Student: What surface does this antibody Fv cover on its target, the Cro/C1-type HTH DNA-binding domain-containing protein from Filimonas lacunae?

Tutor: It lies across a helix and the loop that follows, reaching two other helical stretches and the N-terminus. The structures and binding effects here are all computed, so they await experimental confirmation.

Student: The target sequence is MPRNSTYVKEGILTGKIKTWEQIFDLYSISWIALDSGFRNATLRKKSRDTADFNAKETLKLAALFGLTYGQLHKFNLKCTGNKEYFK

The starting design is VH: QVQLQQPGAELVKPGASVRLSCKASGYTDEEDIDYWVRQRPGQGLQSIGGILIIDGVKNFNERFKTKATLTVDKSSSIAYLQLNSLTSEDSAVYYCTRTDEDDLDFLFDYWGQGTLVTVSA VL: DIQMTQTTSSLSASLGDRVTISCRASQDILYFVNWYQQKPDGTVKLLIYYTSRLQSGVSSRFSGSGSGTDYSLTIKNLEQEDIATYFCQQGLLTPWTFGGGTKLEIK

Structure prediction before any mutation:
Amino acid sequence: MPRNSTYVKEGILTGKIKTWEQIFDLYSISWIALDSGFRNATLRKKSRDTADFNAKETLKLAALFGLTYGQLHKFNLKCTGNKEYFK
Amino acid sequence: QVQLQQPGAELVKPGASVRLSCKASGYTDEEDIDYWVRQRPGQGLQSIGGILIIDGVKNFNERFKTKATLTVDKSSSIAYLQLNSLTSEDSAVYYCTRTDEDDLDFLFDYWGQGTLVTVSA
Amino acid sequence: DIQMTQTTSSLSASLGDRVTISCRASQDILYFVNWYQQKPDGTVKLLIYYTSRLQSGVSSRFSGSGSGTDYSLTIKNLEQEDIATYFCQQGLLTPWTFGGGTKLEIK
């Protein structure tokens, strides 16, 4: 199972990663759960409805991926909850 | 509520290995993380590492990468910490812990009583 | 690994006093700091989480504060049962690490 936070960071910053499914391809849900303290089920659910990530959760995941809060928050807004914000 | 049961003491010789058990009972969840902390005499708490029960993915504090191995037996609800190549520096109390769910603060809310490991010639 | 430092290893105070225990992280830990009490018998209890949130069942005599790399636990109106060792712990990145502890004694 992959655990590649550097590739996640780079993919998000360059726009090559656009979904949480692409994140999980590089950094498996179980590794993220272990490293972040999320339950697998909670992480699955919120990854499909990224507006549900709260500020504290976003801070934790941003730190895990080596991103700023704003960078990950912007990514989450662009994901599933984003379609209406960004055309 | 979860209760964590650990044996009270283990006496081992330098260079040997020991396997410490932690039995979880009460409310348990296979998405739980079993996490281990040690305390050497007169010193603070050291994080060893954790294992995700559902898939067996595990991580370790850098100091323990070669010293420690984590496994779980789901059928018996027992997690295991194995310590290798023991020296007197490894004499400590070893606690297993669980966090309270839904809080990303990594709170160690549930603690076993600890196992006193004594490494002596 | 993120290192947590408690420079005061022991501290002596009188009943009724107010004491503050300090903790410093090796990098910004974004308020992900928890505080634990370890009684002389070895039992460990969570007091404060996420810098300043009081755990259920814990006396309001305990409070926490801080930001960035610098955090503190304050105990007011010291009581005999407060004789313990107090640890900070960062919860931002694995491995989750503890400070070295501050032993509190009552004169």
């Amino acid at each position: 199972m992959p655990r590649n936070s550097t590739y996640v960071k780079e993919g998000i910053l360059t726009g090559k990663i656009k979904t949480w499914e692409q994140i999980f391809d590089l950094y498996s849900i179980s590794w993220i759960a272990l490293d972040s303290g999320f339950r697998n089920a909670t992480l699955r659910k919120k990854s499909r409805d990224t507006a549900d990530f709260n500020a504290k959760e976003t801070l934790k995941l941003a730190a895990l991926f080596g991103l700023t809060y704003g960078q990950l928050h912007k990514f989450n807004l662009k994901c599933t909850g984003n379609k209406e914000y960004f055309k | 509520q979860v209760q964590l049961q650990q044996p009270g003491a283990e006496l081992v010789k330098p260079g040997a290995s020991v396997r410490l058990s932690c039995k979880a009972s009460g409310y348990t969840d296979e998405e739980d993380i079993d996490y281990w902390v040690r305390q050497r005499p007169g010193q603070g708490l050291q994080s060893i590492g954790g294992i995700l029960i559902i898939d067996g993915v595990k991580n370790f504090n850098e100091r323990f990468k070669t010293k420690a191995t984590l496994t779980v037996d789901k059928s018996s609800s027992i997690a295991y910490l194995q310590l290798n190549s023991l020296t007197s520096e490894d004499s400590a109390v070893y606690y297993c812990t669980r966090t309270d769910e839904d809080d990303l603060d990594f709170l160690f809310d549930y603690w076993g009583q600890g196992t006193l490991v004594t490494v002596s010639a | 690994d993120i290192q947590m430092t408690q420079t005061t290893s022991s501290l002596s105070a009188s009943l009724g006093d107010r004491v503050t225990i300090s903790c410093r992280a090796s990098q910004d830990i974004l308020y992900f700091v928890n505080w634990y009490q370890q009684k002389p018998d070895g039992t460990v209890k969570l007091l404060i989480y996420y810098t300043s949130r009081l755990q259920s069942g814990v006396s309001s005599r305990f409070s926490g504060s801080g930001s960035g790399t610098d955090y503190s636990l304050t105990i007011k109106n010291l009581e005999q049962e407060d004789i313990a060792t107090y640890f900070c712990q960062q919860g931002l990145l694995t491995p989750w690490t503890f400070g070295g502890g501050t032993k509190l004694e009552i004169k």

I number each chain sequentially, without an antibody scheme. Binder residues carry HC or LC, for heavy or light chain, and unmarked residues are the target's. Each variant is built on and compared with the reference, the best design so far.

HC Glu31, in CDR-H1, hydrogen-bonds with Arg39, Asn40 and Ala41. HC Asp55, in CDR-H2, touches Met1 and hydrogen-bonds to Ser30. With HC glutamate 31 to tyrosine and HC aspartate 55 to arginine, would the binder lose grip?

Tutor: Yes, its predicted grip would loosen greatly, and no reliable pose emerges. Losing acids on a face that carries several basic residues may be costly, but neither substitution can be blamed alone.

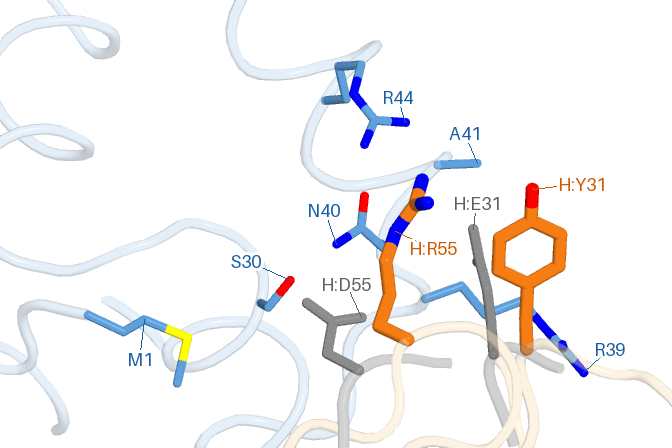
HC glutamate 31 to tyrosine and HC aspartate 55 to arginine near Ser30 and Arg39, with old side chains gray, new ones orange and target residues blue. These views use one predicted model apiece and draw its polar contacts as dashes; some don't hold up in repeat predictions, and the text doesn't count them.

Student: HC Val57, in CDR-H2, rests on Ser30, Trp31 and Leu34, while LC Arg53, in CDR-L2, sits near Lys56. Does HC valine 57 to leucine with LC arginine 53 to asparagine make a stronger binder?

Tutor: Yes, stronger by prediction, and it becomes the reference. The longer leucine also reaches Met1, and the asparagine makes no lasting contact. Extra nonpolar packing, relief of repulsion from Lys56, or both could account for it.

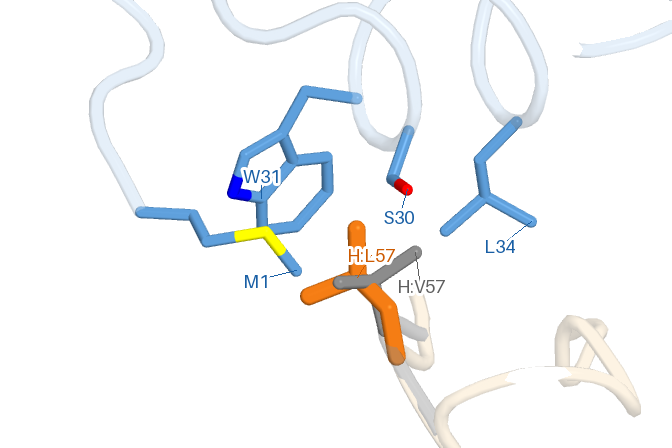
HC valine 57 to leucine beside Met1, Ser30, Trp31 and Leu34.

Student: HC Asp102, in CDR-H3, has no steady contact, and LC Thr94, in CDR-L3, lies against Asp35. Is HC aspartate 102 to glutamate with LC threonine 94 to leucine neutral for binding?

Tutor: No, it's predicted to be highly detrimental. The glutamate only grazes Arg39 and Thr42, the leucine only grazes Leu34 and Asp35, and HC Leu57 leaves Leu34. Perhaps leucine fits poorly beside the acid, though the pair can't be separated.

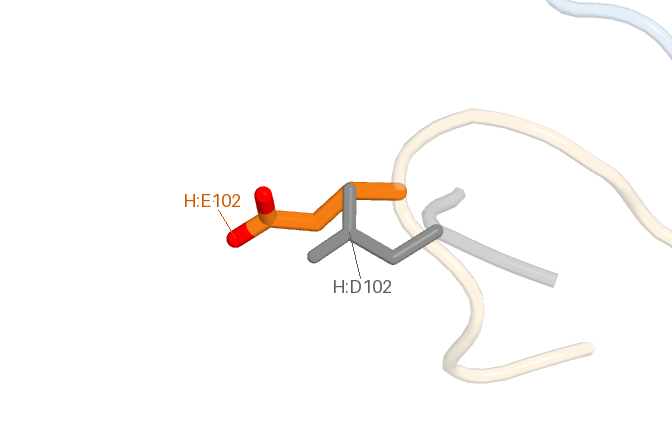
HC aspartate 102 to glutamate, with no target residue close enough to draw.

Student: HC Lys58, in CDR-H2, just brushes Trp31 and Leu34. Would ordering HC lysine 58 to serine give me a better binder?

Tutor: No, expect an equivalent one, so the reference stays. Serine is just as peripheral, suggesting this side chain contributes little.

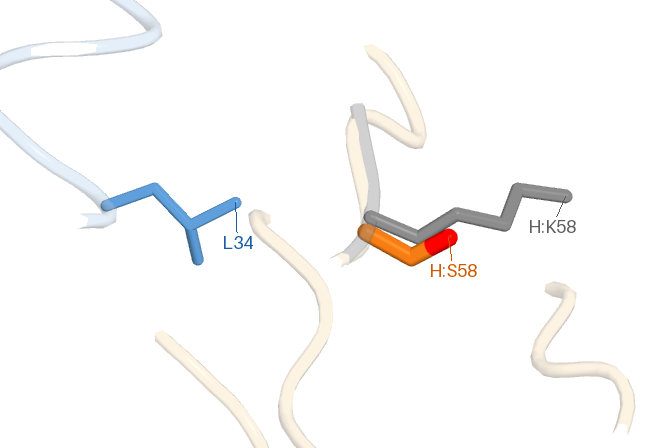
HC lysine 58 to serine near Leu34.

Student: LC Leu30, in CDR-L1, skims Leu59, and LC Tyr50, in CDR-L2, leans on Lys56. Rate LC leucine 30 to histidine with LC tyrosine 50 to serine for affinity.

Tutor: Null, most likely, as modelled, and neither is kept. Histidine packs against Leu59, and serine hydrogen-bonds to Lys56. These contacts may simply offset the lost tyrosine packing.

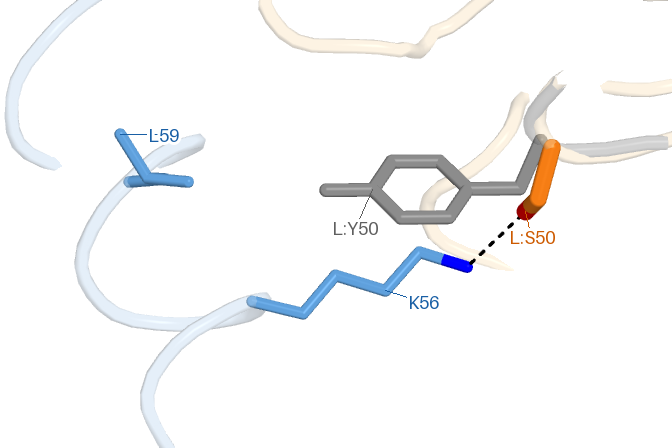
LC tyrosine 50 to serine near Lys56 and Leu59.

Student: Back to LC Thr94, against Asp35. Does LC threonine 94 to glutamate hurt binding?

Tutor: Yes, it badly hurts predicted binding. The glutamate hardly reaches Asp35. Probably the longer side chain fits poorly, and its negative charge repels the aspartate.

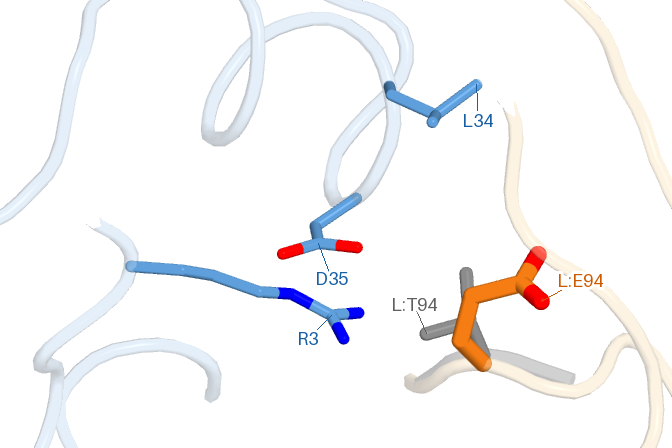
LC threonine 94 to glutamate near Arg3, Leu34 and Asp35.

Student: HC Gly50, in CDR-H2, makes only slight contact with Leu34. Would HC glycine 50 to asparagine loosen the grip?

Tutor: Yes, sharply, in the prediction. Asparagine hydrogen-bonds to the Leu34 backbone, but the pose shifts. HC Glu31 loses hydrogen bonds to Arg39 and Asn40, and HC Leu57 leaves Leu34. There seems to be too little room, so the new bond costs more than it brings.

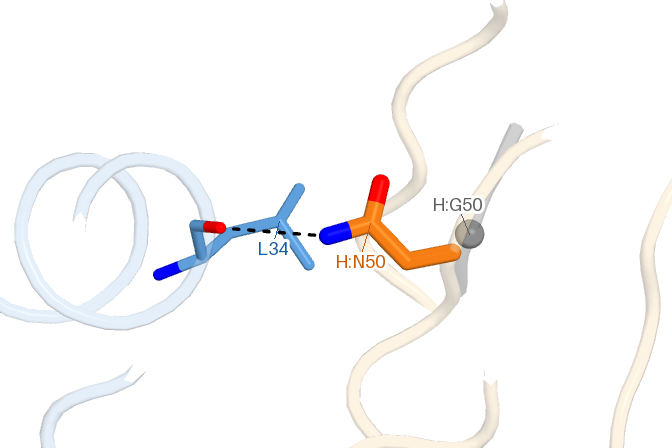
HC glycine 50 to asparagine beside Leu34.

Student: HC Glu31 hydrogen-bonds along Arg39 to Ala41, HC Ile33 packs against Leu34, and HC Asp103 grazes Gly37. Is the variant with HC glutamate 31 to tryptophan, HC isoleucine 33 to leucine and HC aspartate 103 to glutamine stronger?

Tutor: No, it's computed to be much weaker. Tryptophan lies on Arg39 and Asn40 without the hydrogen bonds, leucine pulls back from Leu34, and glutamine stays marginal. Those losses plausibly outweigh a new salt bridge from HC Asp29 to Arg39.

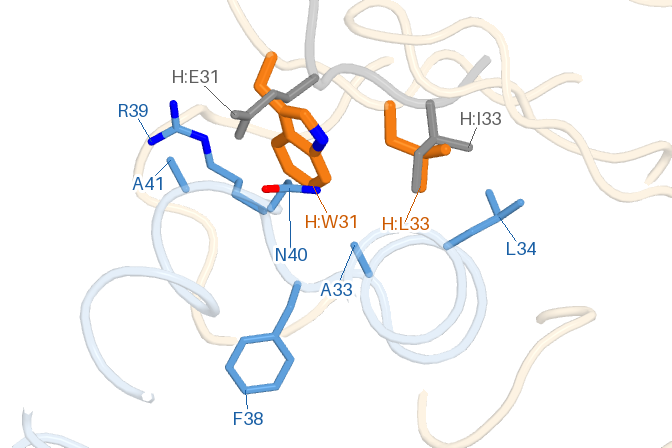
HC glutamate 31 to tryptophan and HC isoleucine 33 to leucine near Leu34, Arg39 and Asn40.

Student: HC Glu31 has those same bonds, and LC Thr94 and LC Trp96 both contact Asp35. Is it neutral to combine HC glutamate 31 to tyrosine, LC threonine 94 to isoleucine and LC tryptophan 96 to asparagine?

Tutor: No, it's detrimental in the model. Tyrosine only packs on Arg39, isoleucine stays against Asp35, and asparagine has no steady partner. HC Leu52 and HC Asp55 also let go of Ser30, so the cost may be spread across the interface.

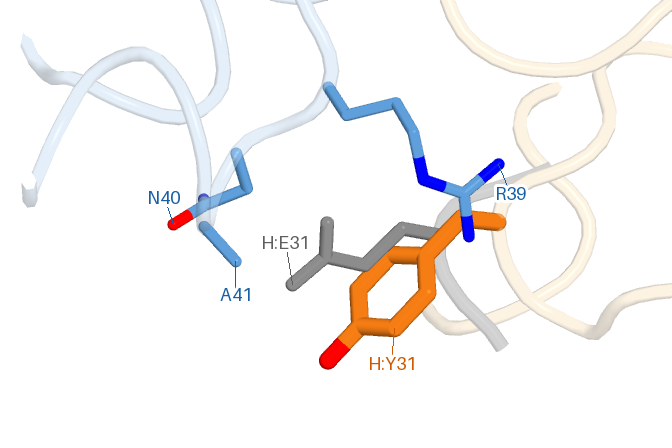
HC glutamate 31 to tyrosine beside Arg39, Asn40 and Ala41.

Student: HC Ile33 meets Leu34. In CDR-H3, HC Asp105 forms a salt bridge with Lys56, and HC Phe106 covers Ser36 and Gly37. Should I order HC isoleucine 33 to phenylalanine, HC aspartate 105 to serine and HC phenylalanine 106 to valine for a better binder?

Tutor: No, the prediction is an equivalent binder, so the reference stands. Phenylalanine keeps the Leu34 contact, while valine scarcely touches the target. Serine hydrogen-bonds to Lys56 and HC Asp103 takes over the salt bridge, which may compensate for the missing acid.

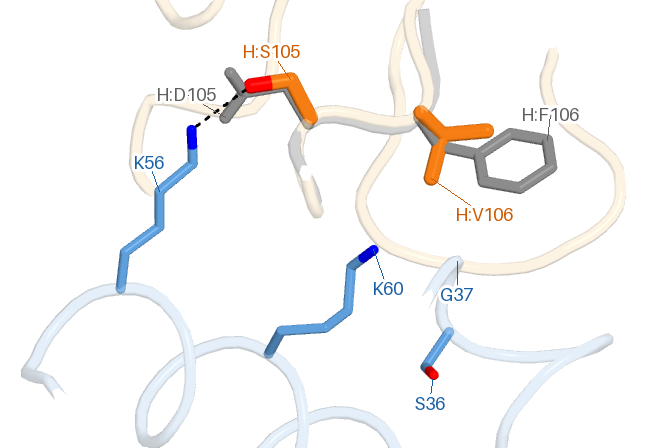
HC phenylalanine 106 to valine and HC aspartate 105 to serine near Ser36, Gly37, Lys56 and Lys60.

Student: HC Lys58 brushes Trp31 and Leu34, HC Glu101 lies against Arg39, and LC Trp96 against Asp35. How do you rate HC lysine 58 to serine, HC glutamate 101 to proline and LC tryptophan 96 to tyrosine together?

Tutor: Positive, most likely, for predicted affinity, and all three enter the reference. Tyrosine hydrogen-bonds to the Asp35 backbone and packs on Lys60. Proline stays against Arg39, whose salt bridge passes from HC Asp32 to HC Asp29. Serine is neutral alone, so I suspect the tyrosine's hydroxyl, a stiffer CDR-H3, or both.

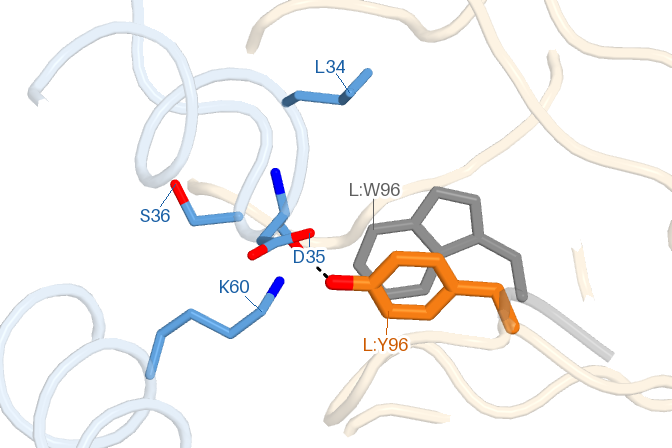
LC tryptophan 96 to tyrosine among Leu34, Asp35, Ser36 and Lys60.

Student: HC Asp34 has no steady contact, LC Gly91 bonds to Lys60 through its backbone, and LC Thr94 meets Asp35. Does binding suffer with HC aspartate 34 to valine, LC glycine 91 to asparagine and LC threonine 94 to leucine?

Tutor: Yes, modelled binding suffers. Valine has no steady contact either, and the other two keep their partners. However, HC Leu104 loses Gly37 and its backbone bond to Lys60, possibly because the larger CDR-L3 side chains crowd CDR-H3.

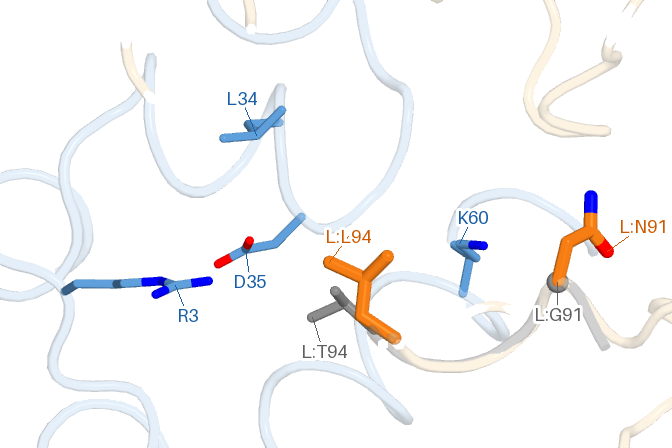
LC threonine 94 to leucine and LC glycine 91 to asparagine near Leu34, Asp35 and Lys60.

Student: HC Glu31 now touches Arg39 and bonds to the Asn40 backbone, HC Asp105 pairs with Lys56, and LC Thr94 meets Asp35. Would the grip slacken with HC glutamate 31 to aspartate, HC aspartate 105 to leucine and LC threonine 94 to leucine?

Tutor: Yes, the computed grip would slacken a lot. Aspartate gains a salt bridge with Arg39 but loses Asn40, perhaps being too short. LC Leu94 stays on Asp35, while HC Leu105 hardly touches Lys56 and cannot pair with its charge.

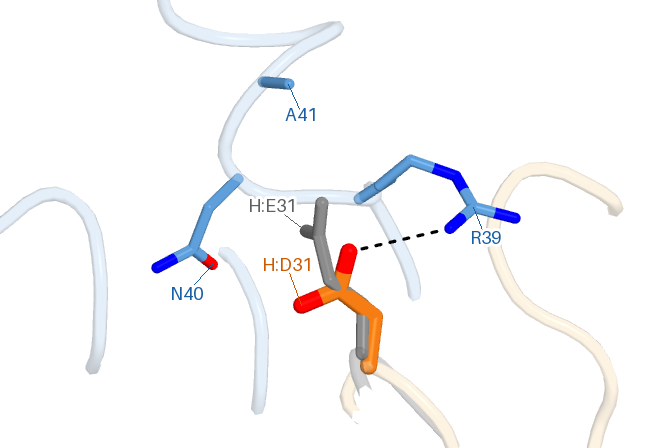
HC glutamate 31 to aspartate beside Arg39, Asn40 and Ala41.

Student: Take HC glutamate 31 to aspartate and HC aspartate 105 to leucine again, now with LC leucine 93 to arginine, where the leucine rests on Ala63. Is that stronger?

Tutor: No, it's predicted to be far weaker. Aspartate again pairs with Arg39, the Lys56 salt bridge goes, and arginine only skims Ala63. LC Thr94 is intact this time, which casts suspicion on the shared HC substitutions, though the arginine may cost something too.

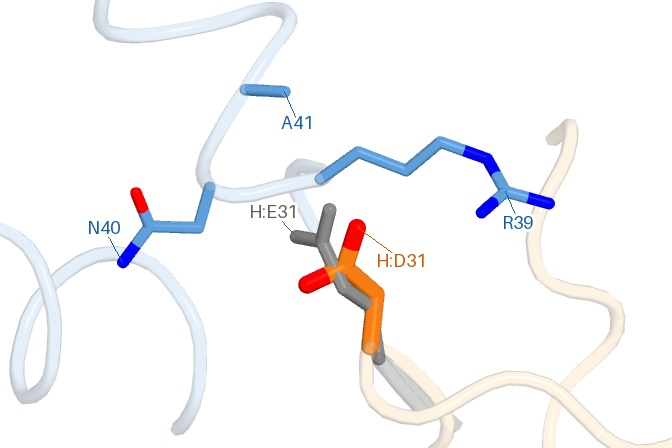
HC glutamate 31 to aspartate in this variant, near Arg39, Asn40 and Ala41.

Student: HC Phe106 covers Ser36 and Gly37. Is HC phenylalanine 106 to glycine a neutral change?

Tutor: No, it's predicted to be beneficial and becomes the reference. Glycine merely grazes Lys60, and some CDR-H2 packing is lost. But HC Glu31 gains Ala41 and a salt bridge with Arg44, and HC Asp32 regains Arg39. Removing the side chain may let the loops settle differently. The earlier valine variant also suggests the ring is dispensable.

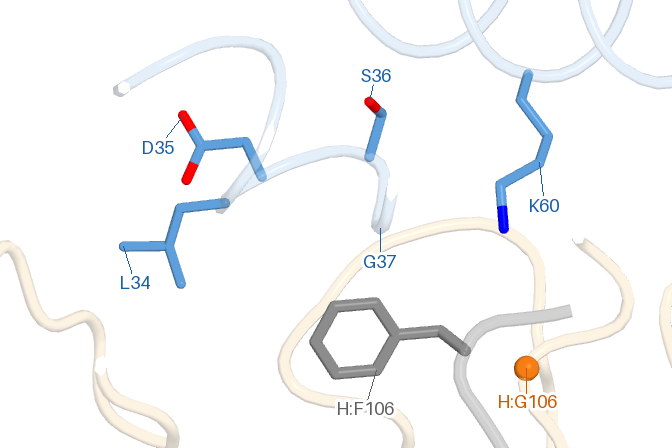
HC phenylalanine 106 to glycine near Ser36, Gly37 and Lys60.

Student: HC Asn59 touches Leu34 and bonds to Asp35. LC Phe32 lies on Lys56, Leu59 and Lys60, and LC Thr94 now bonds to the Leu34 and Asp35 backbone. Would ordering HC asparagine 59 to histidine, LC phenylalanine 32 to tyrosine and LC threonine 94 to histidine get me a better binder?

Tutor: No, expect a much worse one. HC His59 adds a bond to Arg3, and tyrosine bonds to the Lys56 backbone but leaves Leu59. LC His94 keeps only its main-chain hydrogen bonding to Asp35. HC Glu31 and HC Asp32 lose their salt bridges, so the added bulk may disturb the wider fit.

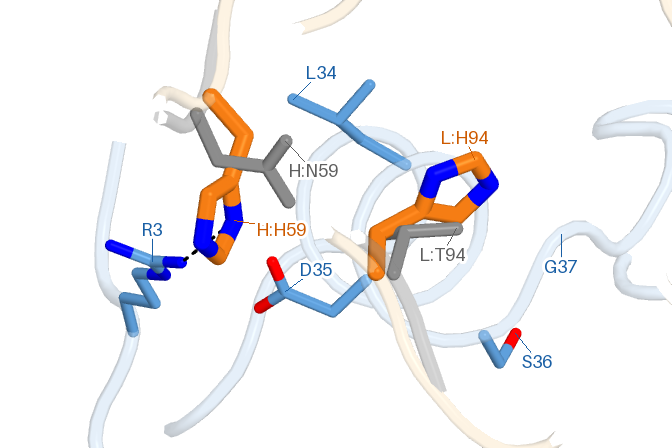
LC threonine 94 to histidine and HC asparagine 59 to histidine near Arg3, Leu34 and Asp35.

Student: Which design is best overall?

Tutor: The current reference, with HC Leu57, HC Ser58, HC Pro101, HC Gly106, LC Asn53 and LC Tyr96. It is predicted to bind far better than the start, with a confidently modelled interface.

Its sequence is VH: QVQLQQPGAELVKPGASVRLSCKASGYTDEEDIDYWVRQRPGQGLQSIGGILIIDGLSNFNERFKTKATLTVDKSSSIAYLQLNSLTSEDSAVYYCTRTDPDDLDGLFDYWGQGTLVTVSA VL: DIQMTQTTSSLSASLGDRVTISCRASQDILYFVNWYQQKPDGTVKLLIYYTSNLQSGVSSRFSGSGSGTDYSLTIKNLEQEDIATYFCQQGLLTPYTFGGGTKLEIK

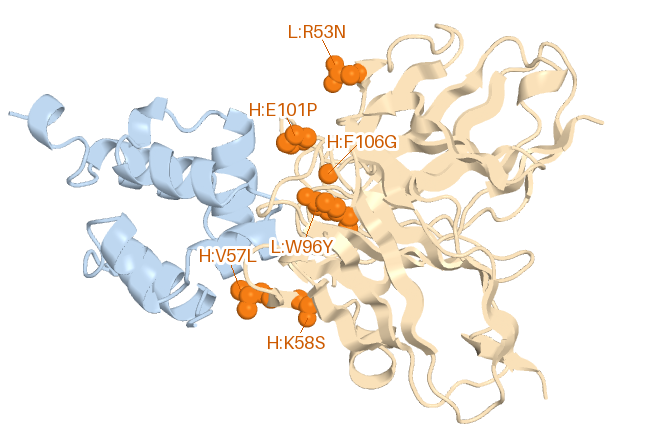
The whole final complex, with the target pale blue, the binder pale orange and side chains that differ from the start as orange spheres.

Student: So what does this target want from a binder?

Tutor: The predictions favor acids at HC 31 and HC 32 facing Arg44 and Arg39, with glutamate's reach to the Asn40 and Ala41 backbone. They favor a polar or acidic partner for Lys56 at HC 105, and HC Asp55 at Ser30. Nonpolar side chains at HC 33, HC 57, LC 32 and LC 93 cover the patches around Leu34, Trp31, Leu59 and Ala63. Lys60 takes hydrogen bonds from LC Tyr96 and the backbones of LC Gly91 and HC Leu104.

They also favor small residues at close quarters: glycine at HC 50 and HC 106, and threonine at LC 94. Every variant replacing that threonine or HC Glu31 fares worse, though mostly alongside other substitutions. Avoid an acid at LC 94 facing Asp35, probably a positive charge beside Lys56, and extra bulk that gains a hydrogen bond while disturbing the pose.